The target is a ketosteroid isomerase-related protein from Pseudomonadota.

Target sequence: MTNSENSRKLVEITKLYFNKADSGDPSILDLFCDDVQLFFPKFGTHTGKAKVIEFVQGLKSKLDSLNHDVRTYNYIANGQIVVVEGTESGVAKNGKHWPVKDLSEGRFCNVFEFKGTLISRLHIYVDPDFLGEDKDRYYWG

Starting minibinder sequence: SSEEEKEELRRKIRNLKLKLILALSQAIDKIEKGGDGSNDEEIEKLLKYAKETAKELAEAIKELNS

A model of the two together, with the target as the first chain:
Amino acid sequence: MTNSENSRKLVEITKLYFNKADSGDPSILDLFCDDVQLFFPKFGTHTGKAKVIEFVQGLKSKLDSLNHDVRTYNYIANGQIVVVEGTESGVAKNGKHWPVKDLSEGRFCNVFEFKGTLISRLHIYVDPDFLGEDKDRYYWG
Amino acid sequence: SSEEEKEELRRKIRNLKLKLILALSQAIDKIEKGGDGSNDEEIEKLLKYAKETAKELAEAIKELNS
């Protein structure tokens, strides 16, 4: 398999991850190494498939839905690493949604590292304040 | 060897348990959010997946203990 063919394959697995996450497909766990390393802001780094379940449960406790339009993203792939950036959207349990113009952007960047075709590392870089509740702590001069 | 086969079976059992936990958690969430029946198709799909996963898990546990 050429480097370009490998990169395309890993990008397709990355898209599958988002589609399974959005649909609540429990087979998402088959995409991960047993010892996957997961990073999320505020929570830091955690290892193992059981931690992926804890993370999903934590998100579901606050969110009704999460949506990724995988066709709109910027994919940067090299070797066994895929970096993806784009905009995600969702609805919180209180009925509020994001993104909302001038309040919350929904921008994210994820770094996927693969062992073969399995995700061995998933580092999620997102503003964890999905609804923009902290907007007034910061300003653009 | 028999020990290698048992370790692979233990790994399979761990993964099946995790998949079952996730499937049931997702089904519970859809039940709670869809009291008007709006999520019934998704609930059915999740329960079908959970049923097959539970069957595989029971078979794997039985095999390990045989």

All structures here are predicted, and each outcome rests on a score computed for the modelled interface, not on a measurement of binding.

Trial 1 makes the edit E41G in the binder's second helix, where the glutamate has no consistent contact with the target. By the score, the variant is on a par with the starting design, which is retained. The glycine makes no lasting contact either, so this side chain appears to matter little to the interface.

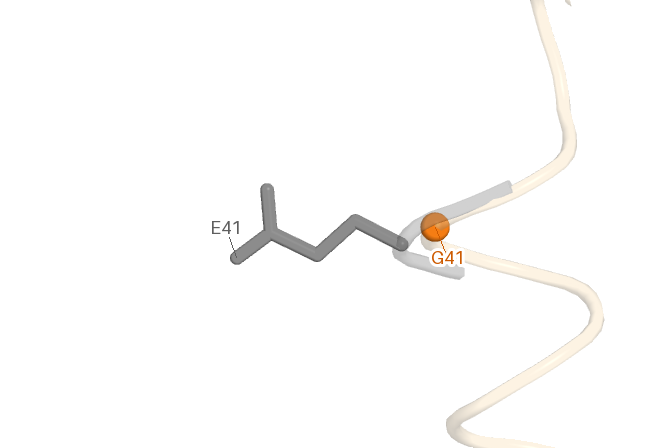
E41G, with the old side chain in gray and the new in orange; target residues, blue in the close-ups, are too distant to be drawn here. The close-ups each come from a single predicted structure, whose polar contacts are dashed; the text counts only contacts that most of the models share.

Trial 2 tests K33N in the first helix, where the lysine lies against target D64 and forms a salt bridge with it, but also sits near the like charge of target K93. The score is essentially unchanged, and the edit is not kept. The asparagine only grazes K93, while binder D29 gains a salt bridge to that lysine and binder L22 reaches target V56. These gains, with the relief of repulsion, may offset the lost ion pair.

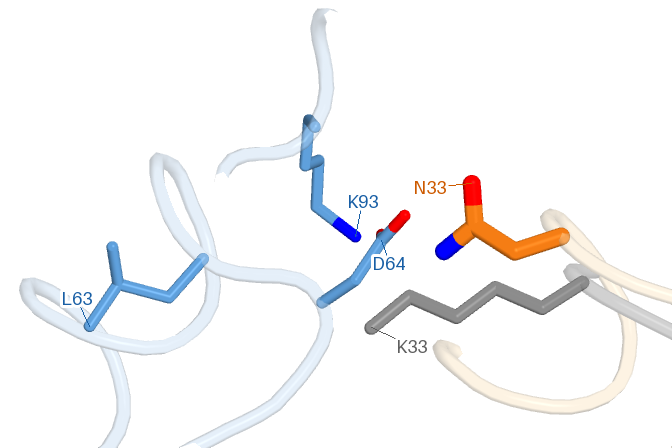
K33N beside target L63, D64 and K93.

In trial 3, R11Y replaces a first-helix arginine that forms a salt bridge with target D34. The variant is far inferior by the score and is dropped. The tyrosine touches D34 and hydrogen-bonds to it, and binder K19 loses its packing against target D30. A neutral hydroxyl is probably a poor substitute for a positive charge opposite this aspartate.

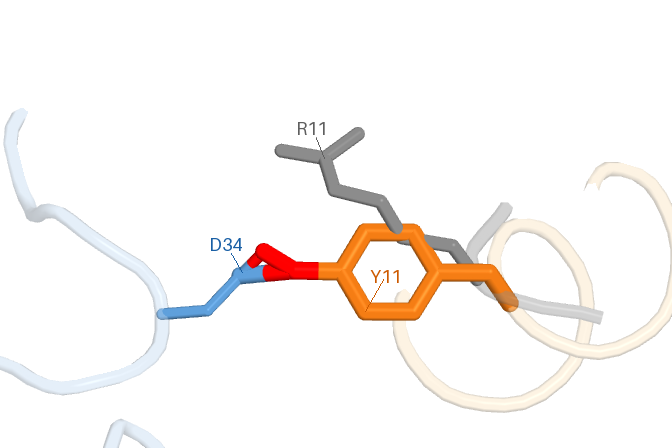
R11Y and target D34.

Trial 4 introduces L22K, at a first-helix leucine that rests against target P26 and L29. By the score, the result is far inferior to the starting design and is discarded. The complex cannot be modelled with confidence, so no new contacts can be assigned. A likely cause is the cost of burying a charge against nonpolar side chains.

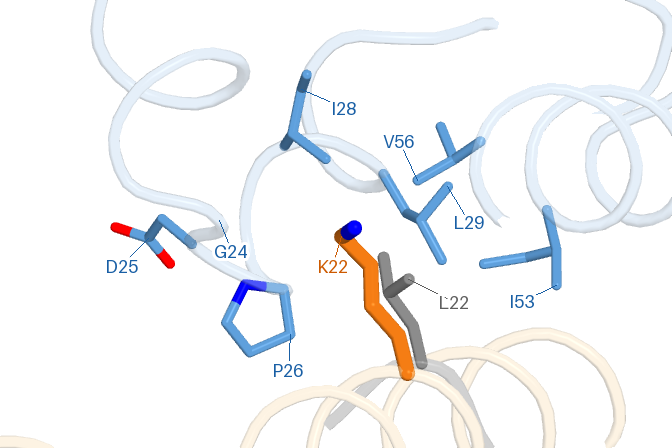
L22K with target G24, D25, P26, I28, L29, I53 and V56.

Trial 5 examines L18V, one helical turn earlier, where the leucine fits against target K49, A50 and I53. This variant is far inferior by the score and is set aside. The prediction yields no reliable binding arrangement. Valine is still hydrophobic but is shorter and branches closer to the backbone, which suggests that the site depends on leucine's particular shape.

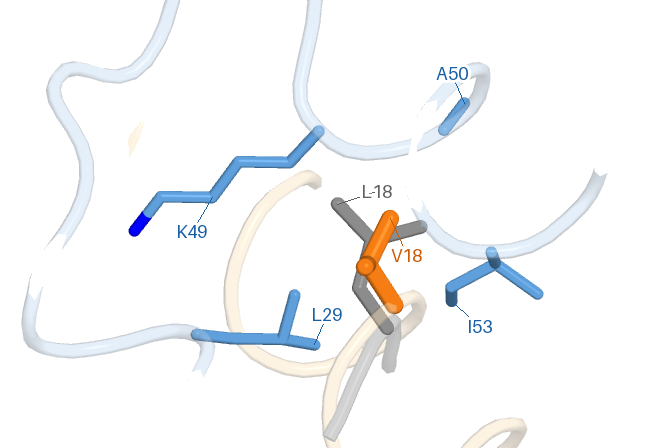
L18V with target L29, K49, A50 and I53.

Trial 6 makes Y49F in the second helix, where the tyrosine lies over target P26 and S27. The variant is superior by the score and becomes the best design so far. The phenylalanine touches the same two residues, so the contacts alone do not explain the gain. One possibility is that the ring provides the useful packing, while the hydroxyl is costly to take out of water.

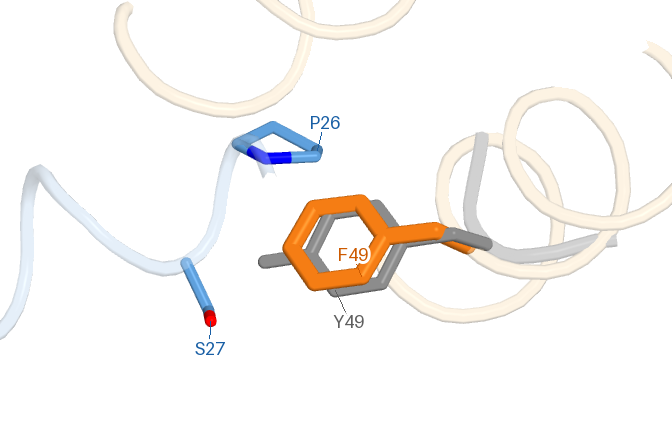
Y49F with target P26 and S27.

Trial 7 applies L22M to the design carrying F49, in which the leucine contacts target P26, L29 and I53. The edit is inferior by the score and is not adopted. Methionine keeps P26 and L29 and adds target I28 and V56, and binder Q26 gains a hydrogen bond to the backbone of target G24. However, both residue 22 and binder I21 lose touch with target I53. A flexible nonpolar chain seems better tolerated than lysine, yet a poorer fit than leucine.

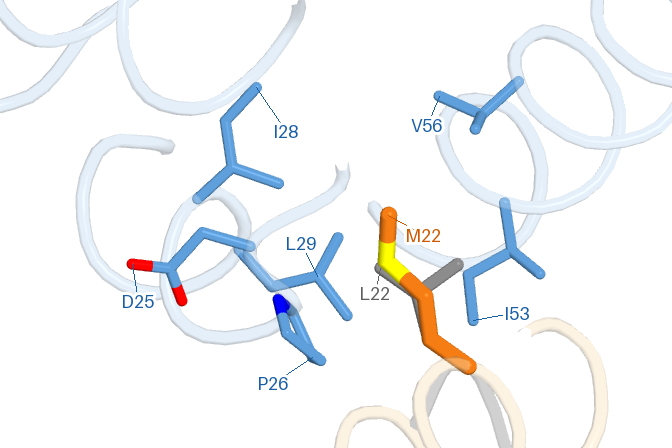
L22M with target D25, P26, I28, L29, I53 and V56.

Trial 8 tests L18M, at the leucine that meets target K49, A50 and I53. Against the best design so far, it is far inferior by the score, and the leucine stays. Methionine retains K49 and I53 but misses A50, and binder I21 again loses target I53. Together with the valine result, this suggests that hydrophobicity is not enough and that length and branching must also match.

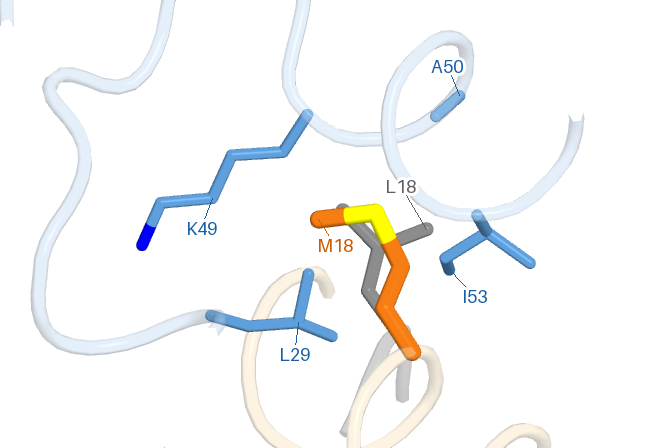
L18M with target L29, K49, A50 and I53.

In trial 9, K19H replaces a first-helix lysine that lies along target L29 and D30 and forms a salt bridge with the latter. By the score the variant is inferior, and it is dropped. Histidine touches both residues but offers D30 a hydrogen bond in place of the ion pair, and binder K33 comes close to the like charge of target K60. Since histidine is mostly uncharged at neutral pH, weaker attraction to D30 is a plausible cause.

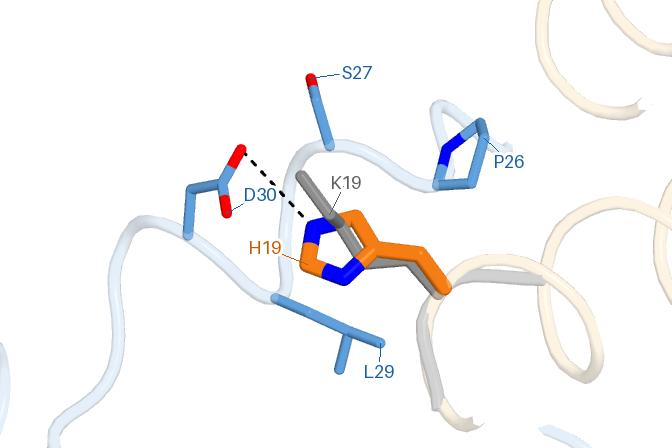
K19H with target P26, S27, L29 and D30.

Trial 10 introduces A23V, where a first-helix alanine touches target P26. The resulting design is far inferior by the score and is not kept. Valine still meets P26, and binder Q26 gains a hydrogen bond to the target G24 backbone. But binder K19 loses its packing against target L29 and D30, and binder I21 parts from target I53. The extra bulk probably shifts the helix away from its close fit.

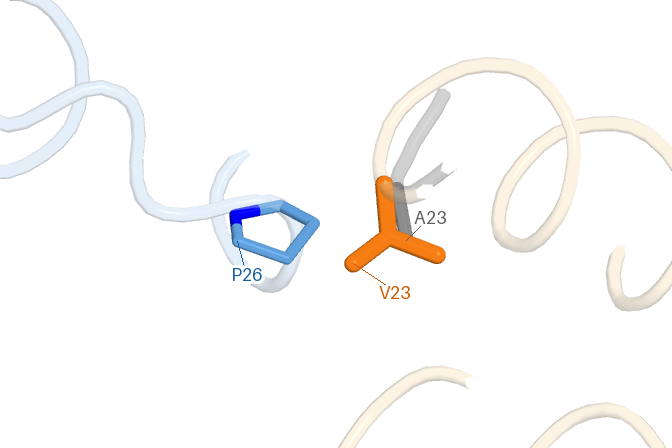
A23V and target P26.

Trial 11 examines L46R, at a second-helix leucine that also contacts target P26. It proves inferior by the score, so the leucine is retained. Arginine gives up the proline contact and instead hydrogen-bonds to the backbone of target S23 and G24. These polar bonds, which compete with water, apparently do not repay the loss of nonpolar packing.

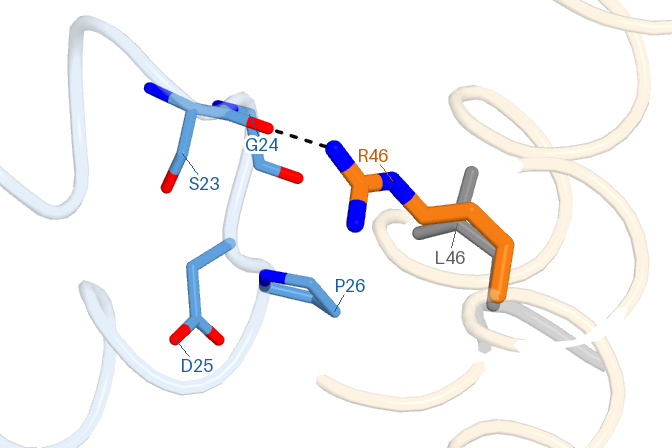
L46R with target S23, G24, D25 and P26.

Trial 12 makes N15R in the first helix, where the asparagine hydrogen-bonds to target D34 and K49. The variant is level with the best design so far by the score and is not carried forward. The new arginine lies against D34 and forms a salt bridge with it, but binder R11 loses its own, and R15 sits near the positive target K49. Binder Q26 also gains contact with target K60. One ion pair seems simply to replace another.

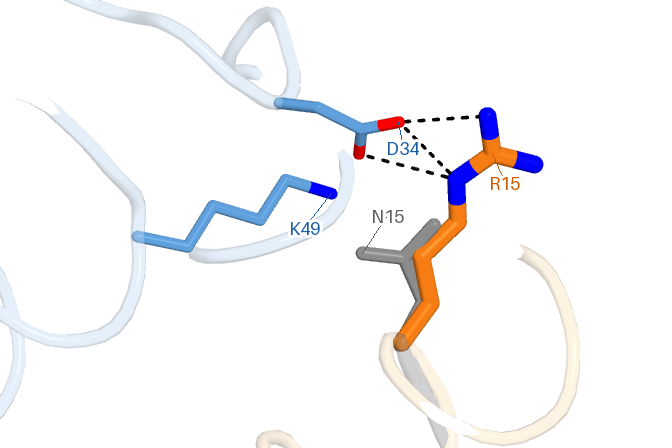
N15R with target D34 and K49.

Trial 13 tests Q26L, at a first-helix glutamine that touches target G24 in the best design so far. By the score this variant is superior, and it becomes the new best, carrying both F49 and L26. The leucine keeps G24 and adds contacts with target P26 and K60. It probably extends the nonpolar face of the helix, covering more of the proline and the hydrocarbon portion of the lysine.

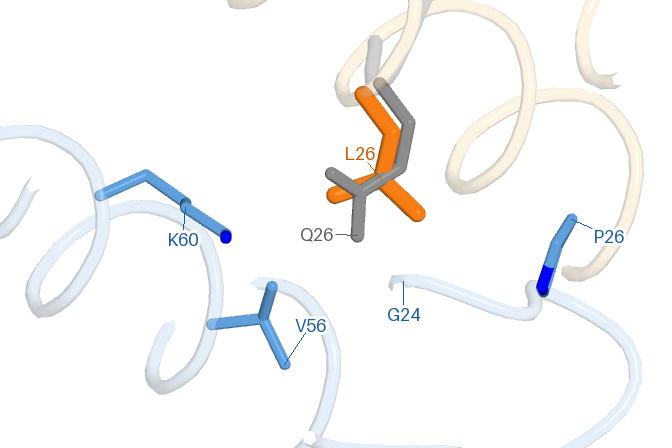
Q26L with target G24, P26, V56 and K60.

Trial 14 repeats E41G on this updated design, where the glutamate still has no steady partner on the target. The score shows no real difference, and E41 stays. Glycine again forms no persistent contact, consistent with a position outside the interface.

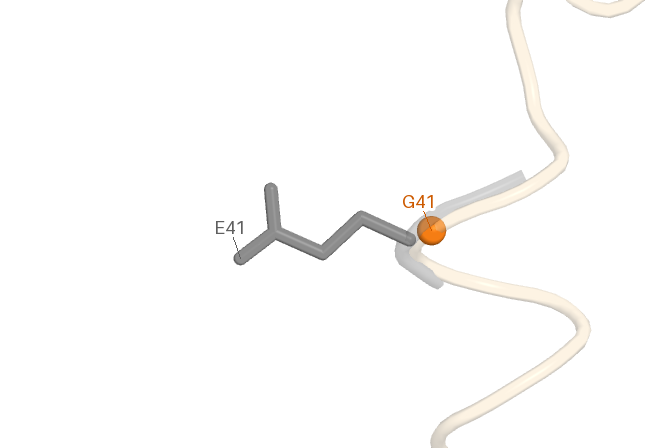
E41G, with no target residue near enough to be drawn.

In trial 15, G35P alters the loop between the binder's helices, at a glycine with no regular target contact. The variant is comparable by the score and is not adopted. Proline does not engage the target either, and any stiffening of the loop appears to have little effect on predicted binding.

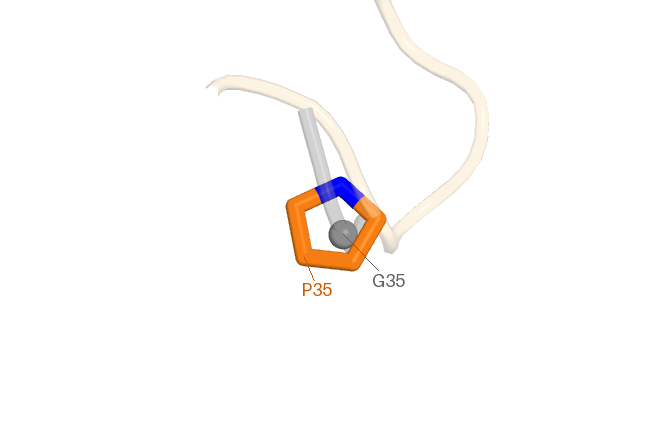
G35P, with no target residue close enough to appear.

Trial 16 introduces F49W, at the second-helix phenylalanine that covers target P26 and S27. The design is far inferior by the score, and the edit is discarded. Tryptophan contacts the same pair, so the partners alone do not account for the drop. Because tyrosine also trails phenylalanine, the site may suit a compact, wholly nonpolar ring, with the larger indole hardest to accommodate.

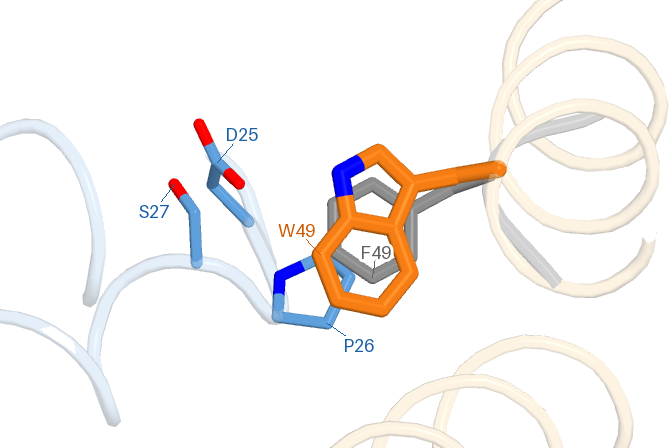
F49W with target D25, P26 and S27.

The best design overall is that of trial 13, which differs from the start by Y49F and Q26L. It is far superior to the starting design by the score, and its interface is predicted with confidence.

Final sequence: SSEEEKEELRRKIRNLKLKLILALSLAIDKIEKGGDGSNDEEIEKLLKFAKETAKELAEAIKELNS

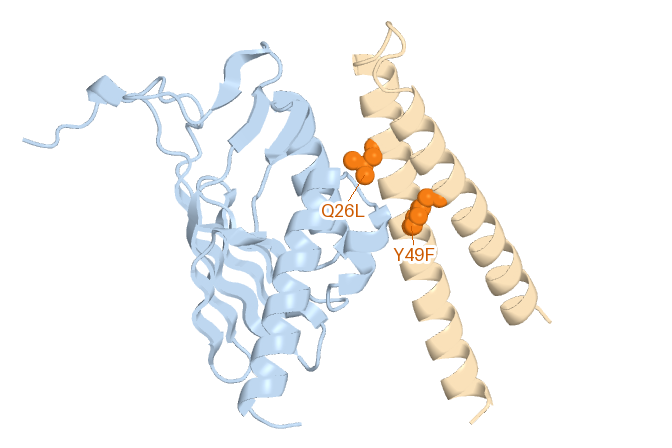
The whole final complex, with the target in pale blue, the binder in pale orange and the side chains that differ from the start as orange spheres.

Against this target, the predictions favor a closely fitted nonpolar face with complementary charges at its edges. Target P26 is the hub, surrounded by binder L22, A23, L26, L46 and F49, while binder L18, I21 and L22 cover target I53 and its neighbors. Among the residues tried, the preference is for leucine at binder positions 18, 22, 26 and 46, a small alanine at 23 and phenylalanine at 49.

At the edges, the models favor positive side chains at binder positions 11 and 19, opposite target D34 and D30. Binder N15 hydrogen-bonds to target D34 and K49, and binder K33 pairs with target D64, though each of these positions tolerates the one alternative tried. Binder S25 and D29 also meet target Q57 and K60, respectively, but are untested. The edits at binder positions 35 and 41, away from the target, make little difference.

The changes to avoid, as far as predicted binding goes, are a charge at 22 or 46, extra bulk at 23 or 49, loss of the positive charge at 11 or 19, and a differently shaped hydrophobic residue in place of leucine at 18 or 22.